# Designing a minibinder for a GNAT family acetyltransferase

The target is a GNAT family acetyltransferase from Hyphomicrobiales.

Target sequence: MIIEQERCTAAPTLKGERIIMRAHQASDFDACCALWADPDVVRYISGKPSSPTDTWGRILKYAGHWSLSGFGYWAVIEKDTGELIGDVGFSDFKRDITPSLDGLAEAGWVISPKFHGKGYAREAVELGLSWLKDSRLFPEAHCIIAPENKASVTLAERVGFEKYTDGTYMGSPTVFMKQSFT

Starting binder sequence: GRMSAKEILQEGYGYKNEEDYEDLIEFGPEQLEEFLEALEPEDLQELAELLREYVDEEDFTEAQREFLRRVQ

Computed backbone of the complex, before any changes:
């Protein structure tokens, strides 16, 4: 008898070609503050740089989501430098959004602007998608992207997402995309 | 010696395959200023041509539009 893989309570460590994806640690606070205070990072999300308090809340939400749900976000670490360069993963955010994403795995990715253009976002998202597919937790993944965020739409398409509808989130147009694991 | 834009992309950005050039859509002020500081005008024209080849005009970011104006 083969038992299904036990549910994760923290992010498992994943190793890519140039990155390591691991659970967030309290010591990531300063790096995450730098990441989420960058206006270019938040342009298509909240539209405003995060305070240190908001960033600490984000780190706590990452850890809690793994604990409560068995999936979540990873800290993305550049192997050669040990630098935290992004936050990538999946969440059920319980958003007030139409159509609803409740109970679904919503992919998200943020890479520090100084690492843009080098394929790090693609490597991280592909590594996370491989993990999620192998986990058998979901038959598919979803993402939402502001339509003017052309780089993220292009990345989503490259890693296998396809648009399936338009909607709104917080008063703004939003593209809904998904990818089947079957 | 002097490196072309394509050589910098290959050596410094890890572009190995045709599909890696699709990552040019991610270029923002930090990447573009690096090239502006490192390259002579004729080599900057090569980067401009690569941007136009791999990024649709309607998808250019404001940083990319400004770069393209500066290298004309």
């Amino acid at each position: 008898m083969i038992i299904e893989q036990e549910r994760c309570t923290a992010a498992p460590t994943l190793k890519g070609e140039r990155i390591i994806m691991r659970a967030h640690q309290a010591s990531d606070f300063d790096a995450c503050c730098a990441l989420w205070a960058d206006p270019d990072v938040v342009r298509y999300i909240s539209g405003k740089p995060s305070s240190p308090t908001d960033t600490w809340g984000r780190i706590l939400k990452y850890a809690g989501h793994w604990s409560l749900s068995g999936f979540g976000y990873w800290a993305v670490i550049e192997k050669d430098t040990g630098e935290l360069i992004g936050d990538v993963g999946f969440s059920d955010f319980k958003r007030d959004i139409t159509p609803s994403l409740d109970g679904l795995a919503e992919a998200g990715w943020v890479i520090s602007p100084k690492f843009h253009g080098k394929g790090y976002a693609r490597e991280a998202v592909e590594l996370g998608l491989s993990w999620l597919k192998d986990s058998r937790l979901f038959p598919e993944a979803h993402c939402i992207i502001a339509p003017e965020n052309k780089a993220s739409v292009t990345l989503a398409e490259r890693v296998g997402f396809e648009k399936y509808t338009d909607g709104t989130y917080m008063g703004s147009p939003t593209v809904f995309m998904k990818q089947s694991f079957t | 010696g002097r490196m072309s834009a394509k050589e910098i992309l290959q050596e410094g950005y890890g572009y190995k395959n045709e599909e890696d050039y699709e990552d040019l859509i991610e270029f923002g002020p930090e990447q573009l200023e690096e090239f502006l500081e490192a390259l002579e005008p004729e080599d900057l024209q090569e980067l401009a041509e690569l941007l136009r080849e791999y990024v649709d005009e309607e998808d250019f970011t404001e940083a990319q539009r400004e770069f393209l104006r500066r290298v004309q």

All structures and outcomes are computed rather than measured, with each effect derived by comparing predicted interfaces.

## Binder helix 3

Q: Is the p.Glu30Leu variant predicted to be an improvement on the starting design?

A: Yes, an improvement, and it becomes the current lead. In binder helix 3, Glu30 only grazes target Pro113, whereas Leu30 rests against target Pro113 and Lys114. A hydrophobic side chain probably suits the proline ring better than a charged one does.

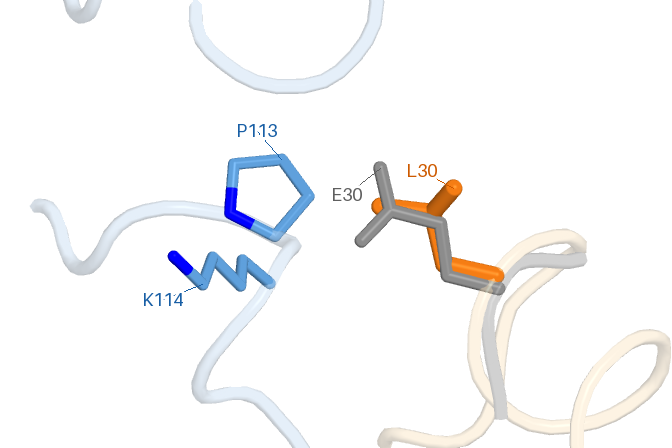
Close-up of p.Glu30Leu, with the old side chain in gray, the new one in orange, and target Pro113 and Lys114 in blue. The close-ups each come from a single predicted structure, whose polar contacts are dashed; the discussion ignores those that don't recur across predictions.

Q: What happens to binding when the binder carries p.Leu36Phe?

A: Predicted binding stays about level, so the current lead keeps Leu36. This position is also in helix 3, but neither side chain makes lasting contact with the target, which may be why the swap matters little.

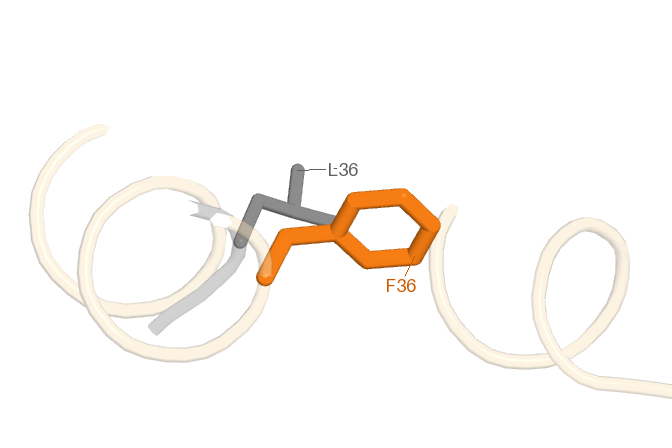
Close-up of p.Leu36Phe, with no target residue near enough to draw.

## Binder helix 2

Q: In the computational model, does p.Glu22Phe tighten or loosen the complex?

A: It loosens the modelled complex greatly and is dropped. Binder Glu22, in helix 2, lies against target Arg158 and forms a salt bridge with it. With Phe22, the binder cannot be placed reliably. Removing a polar partner from the arginine is a plausible cause.

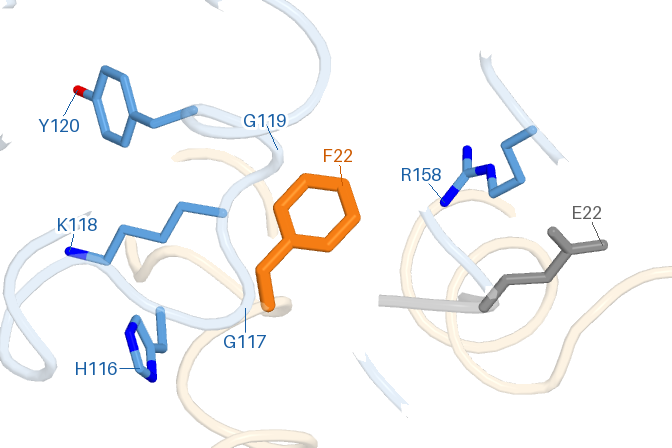
The p.Glu22Phe variant overlaid on the earlier design's pose, with target His116 to Tyr120 and Arg158.

Q: Is binding lost with p.Asp23Tyr?

A: Yes, predicted binding declines steeply, and the current lead stands. Binder Asp23 sits against target Gly117, hydrogen-bonds to the backbone of target Gly119 and forms a salt bridge with target Arg158. The variant has no dependable binding geometry. A bulky, neutral ring probably cannot replace a small carboxylate so close to the target's backbone.

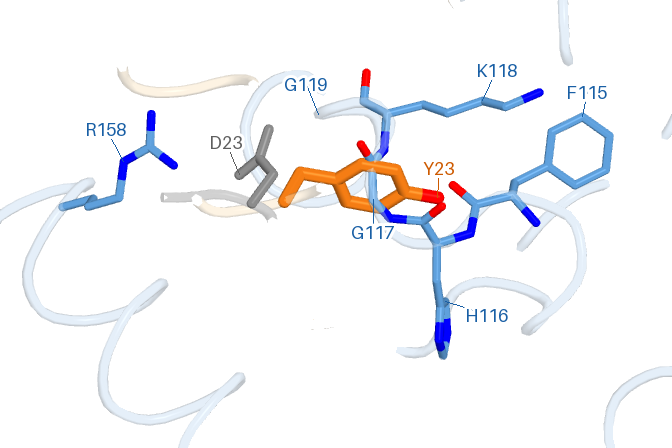
The p.Asp23Tyr variant overlaid on the earlier design's pose, with target Phe115 to Gly119 and Arg158.

## The target's Pro113 to Gly119 loop and the binder's periphery

Q: If we introduce p.Gly12His and p.Thr61Asn, should we expect the binder to improve?

A: Yes, a large improvement is expected, and both mutations enter the current lead. Binder position 12, in helix 1, only brushes target Lys118 before and after, and loop position 61 has no stable target contact either way. Binder Leu30 even loses its contact with target Lys114. The contacts do not explain the gain, and neither mutation can be credited alone.

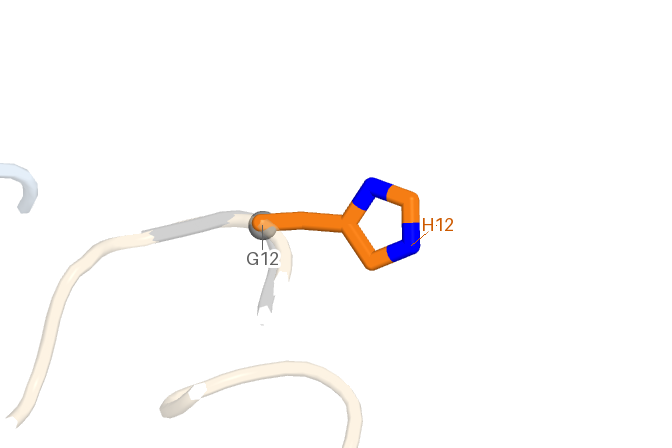
Close-up of p.Gly12His, with no target residue near enough to draw.

Q: Is the variant with p.Gln31Glu and p.Glu49Arg predicted to improve on the current lead?

A: No, it is predicted to be far worse, and neither mutation is kept. Binder Gln31, in helix 3, hydrogen-bonds to the backbone of target Pro113 and leans on target His116, while Glu49, in helix 4, has no regular target contact. The variant's placement is uncertain. Glutamate cannot donate the hydrogen bond that glutamine offers, a likely problem, although Arg49 may contribute.

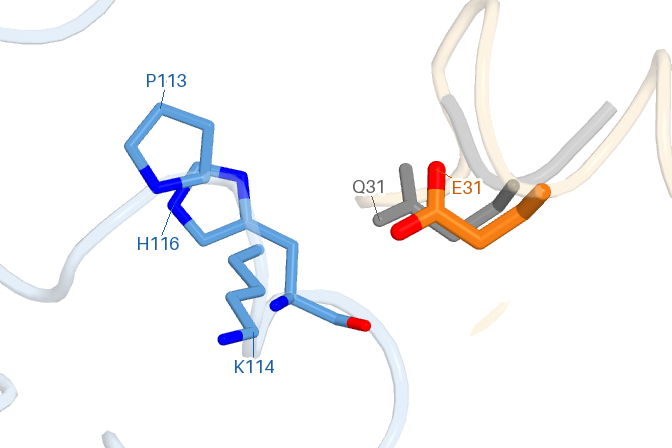
Close-up of p.Gln31Glu with target Pro113, Lys114 and His116.

## Binder helices 2 and 3

Q: What happens to binding when the current lead, now containing His12 and Asn61, carries p.Glu22Phe?

A: Predicted binding deteriorates sharply, so Glu22 stays. Phe22 hardly reaches target Arg158, and this position's salt bridge is gone. Binder Asp23 also loses its hydrogen bond to the backbone of target Gly119, suggesting that the disturbance spreads to a neighbour.

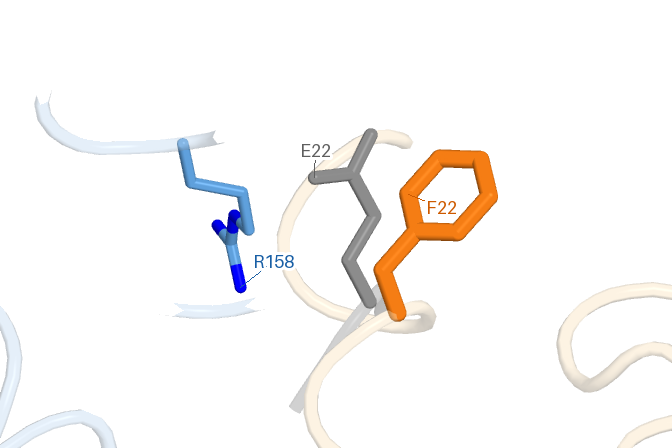
Close-up of p.Glu22Phe with target Arg158.

Q: In the model, does p.Leu36Phe tighten or loosen the current lead's complex with the target?

A: Neither; the modelled complex is about as tight as before, and Leu36 stays. Again, neither residue engages the target consistently. Similar results in two backgrounds suggest that this position tolerates either hydrophobic side chain.

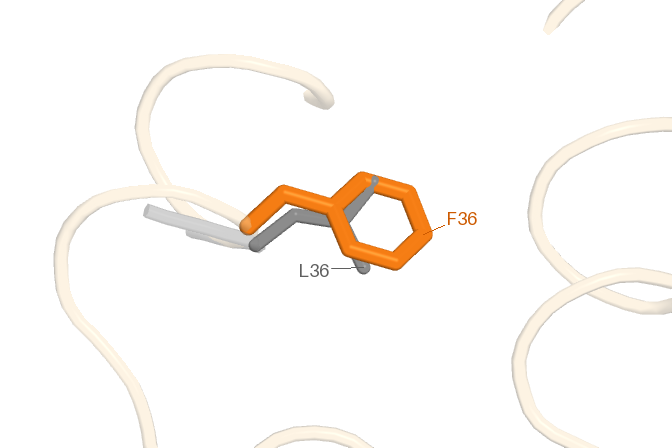
Close-up of p.Leu36Phe, with no target residue within drawing range.

Q: Is binding lost with p.Glu26Asp and p.Gln31Glu?

A: Yes, predicted binding declines heavily, and the pair is discarded. Binder Glu26, in helix 2, lies along target His116 and Gly117 and hydrogen-bonds to the Gly117 backbone. The variant finds no convincing position on the target. Aspartate may be too short to keep these contacts, but Glu31 also lacks the donor for the bond to target Pro113, so the effects cannot be separated.

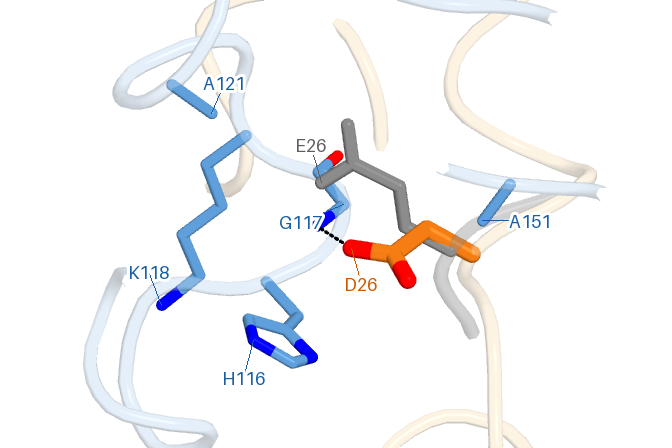
Close-up of p.Glu26Asp with target His116, Gly117, Lys118, Ala121 and Ala151.

## Target Arg158 and the neighbouring loop

Q: If we introduce p.Ile8Phe and p.Glu22Gln, should we expect the binder to improve?

A: Yes, improvement is expected, and both mutations join the current lead. Binder position 8, in helix 1, makes no persistent target contact with either side chain. Gln22 still lies against target Arg158, with a hydrogen bond replacing the salt bridge. A negative charge thus seems unnecessary here if a polar contact remains, though either mutation could supply the gain.

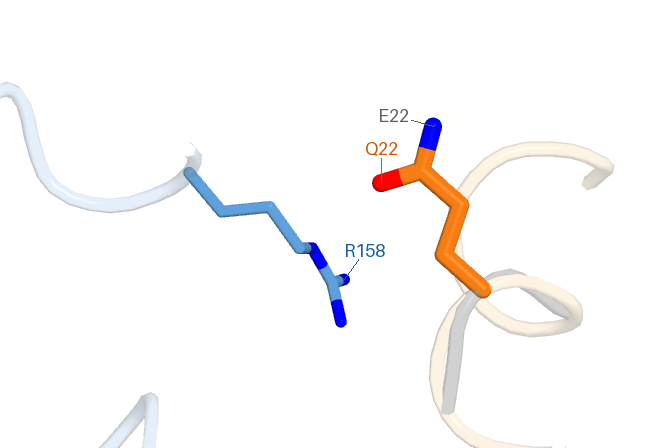
Close-up of p.Glu22Gln with target Arg158.

Q: Is the variant with p.Asp23Leu and p.Gln31Tyr predicted to be an improvement on the current lead?

A: No, a large setback is predicted, and both are dropped. No reliable arrangement of the complex emerges. Leucine cannot reproduce the polar bonds from binder Asp23 to target Gly119 and Arg158, and tyrosine may fit poorly where binder Gln31 meets target Pro113 and His116. Either change could be responsible.

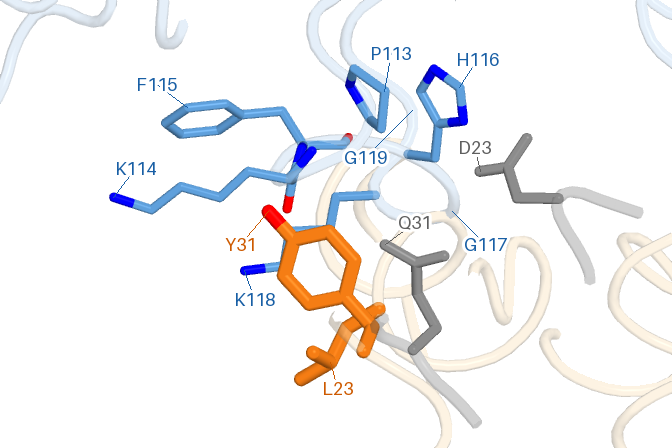
The p.Asp23Leu and p.Gln31Tyr variant overlaid on the earlier design's pose, with target Pro113 to Gly119.

Q: What happens to binding when the binder carries p.Leu30Ala and p.Gln31Met?

A: Predicted binding deteriorates greatly, leaving the current lead in place. Ala30 gives up leucine's contact with target Pro113. Met31 still touches target His116 but loses the hydrogen bond to the Pro113 backbone. Losing both holds on this proline probably outweighs a new salt bridge between binder Asp20 and target Arg158.

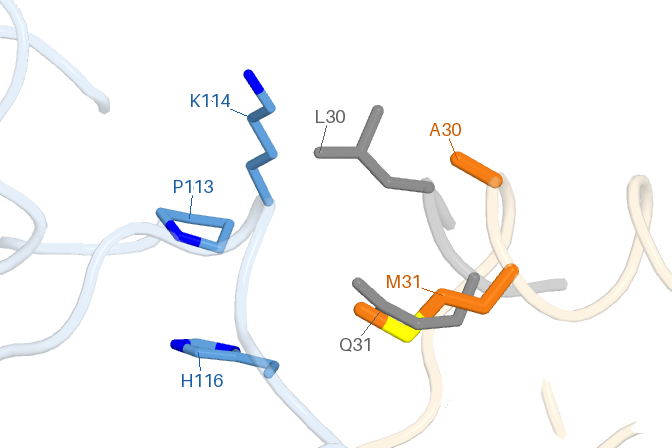
Close-up of p.Leu30Ala and p.Gln31Met with target Pro113, Lys114 and His116.

Q: In the model, do p.Gln22Arg and p.Asp23Glu tighten or loosen the complex?

A: They loosen the modelled complex and are not kept. Arg22 still touches target Arg158, but trades a hydrogen bond for two positive charges close together. Glu23 keeps aspartate's contacts and adds packing against target Gly119. Elsewhere, binder Glu19 gains a salt bridge with target Arg158, while binder Glu26 stops packing against target Gly117. Repulsion is a likely cause, though the longer Glu23 may also shift the fit.

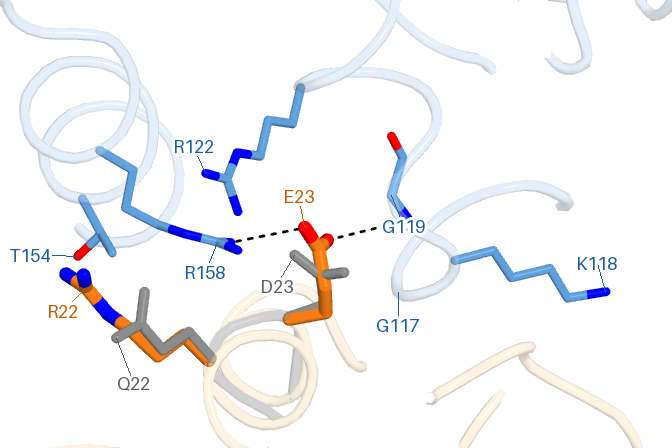
Close-up of p.Gln22Arg and p.Asp23Glu with target Gly117 to Gly119, Arg122, Thr154 and Arg158.

Q: Is binding lost with p.His12Glu and p.Gln31Glu?

A: Yes, predicted binding declines severely, and the current lead is retained. Binder His12 only skims target Lys118, whereas Gln31 engages target Pro113 and His116. The variant cannot be positioned with confidence. Glu31 has now accompanied a large loss alongside three different mutations, which points to the missing amide without isolating it.

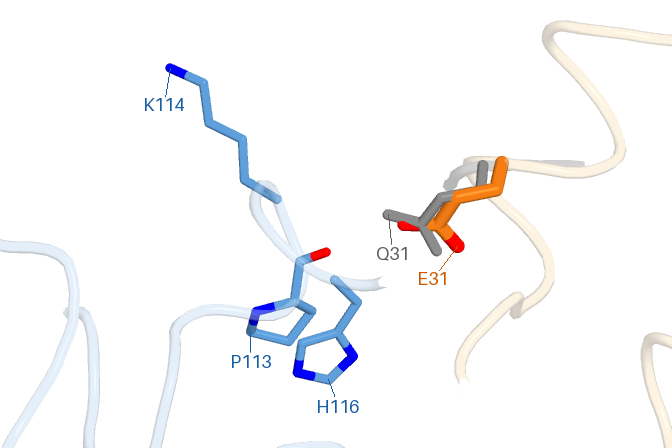
Close-up of p.Gln31Glu with target Pro113, Lys114 and His116.

Q: If we introduce p.Gln22Glu and p.Asn61Thr, should we expect the binder to improve?

A: No, expect a decline, so the current lead stands. This step restores two starting residues. Glu22 regains its salt bridge with target Arg158, and position 61 still has no stable target contact. However, binder Lys16 loses its salt bridge with target Glu17, and the backbone of binder Glu19 loses its hydrogen bond to target Arg158. These losses may explain the decline, but cannot be assigned to either mutation.

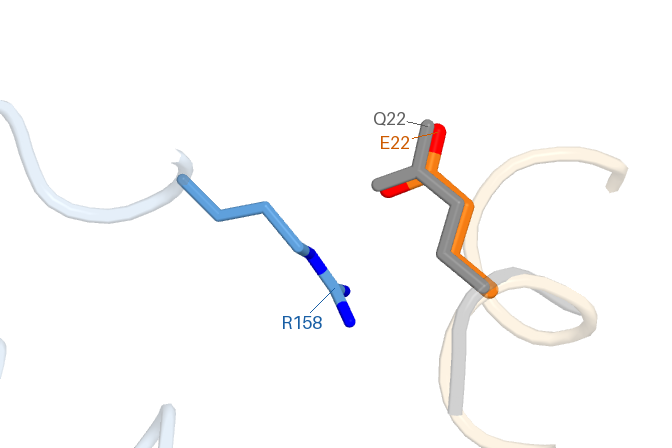
Close-up of p.Gln22Glu with target Arg158.

## The whole interface

The best design comes from the tenth step and carries p.Ile8Phe, p.Gly12His, p.Glu22Gln, p.Glu30Leu and p.Thr61Asn. It is predicted to bind far better than the starting design, with a confidently modelled interface.

Final binder sequence: GRMSAKEFLQEHYGYKNEEDYQDLIEFGPLQLEEFLEALEPEDLQELAELLREYVDEEDFNEAQREFLRRVQ

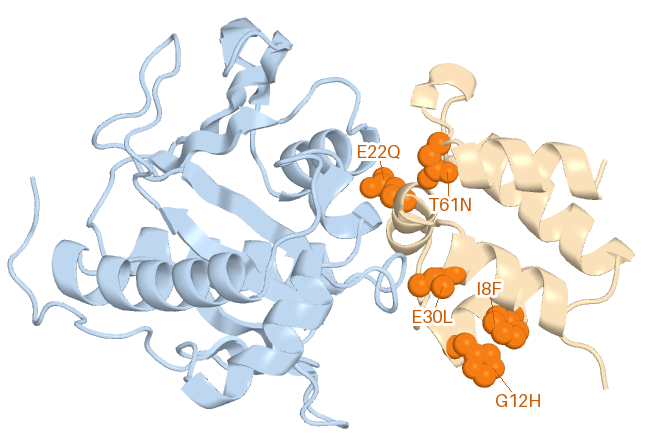
The final complex, with the target in pale blue, the binder in pale orange, and side chains that differ from the start as orange spheres.

The predictions favor a binder that hydrogen-bonds to the backbone of the target's Pro113 to Gly119 loop and offers polar partners to target Arg158. In binder helix 2, that means a small acid at 23, a polar residue such as glutamine at 22, and probably glutamate's reach at 26. In helix 3, it means a hydrophobic leucine at 30 and glutamine's amide at 31, both meeting target Pro113. The preferences at 26 and 31, and for glutamine over glutamate at 22, rest on paired mutations.

Several supporting contacts are never varied. Binder Tyr13, Tyr15 and Phe27 gather around target Gly117, and binder Ile25 covers target Lys150, Ala151 and Thr154. Binder Lys16 and Asp59 form salt bridges with target Glu17 and Lys150, respectively. Binder Phe8, His12 and Asn61 accompany predicted gains, although their individual roles are unresolved.

The predictions disfavor bulky aromatic residues at binder positions 22 and 23. With less certainty, they also disfavor a positive charge beside target Arg158, a nonpolar residue at 23, a very small one at 30, and replacing Gln31 with glutamate, tyrosine or methionine.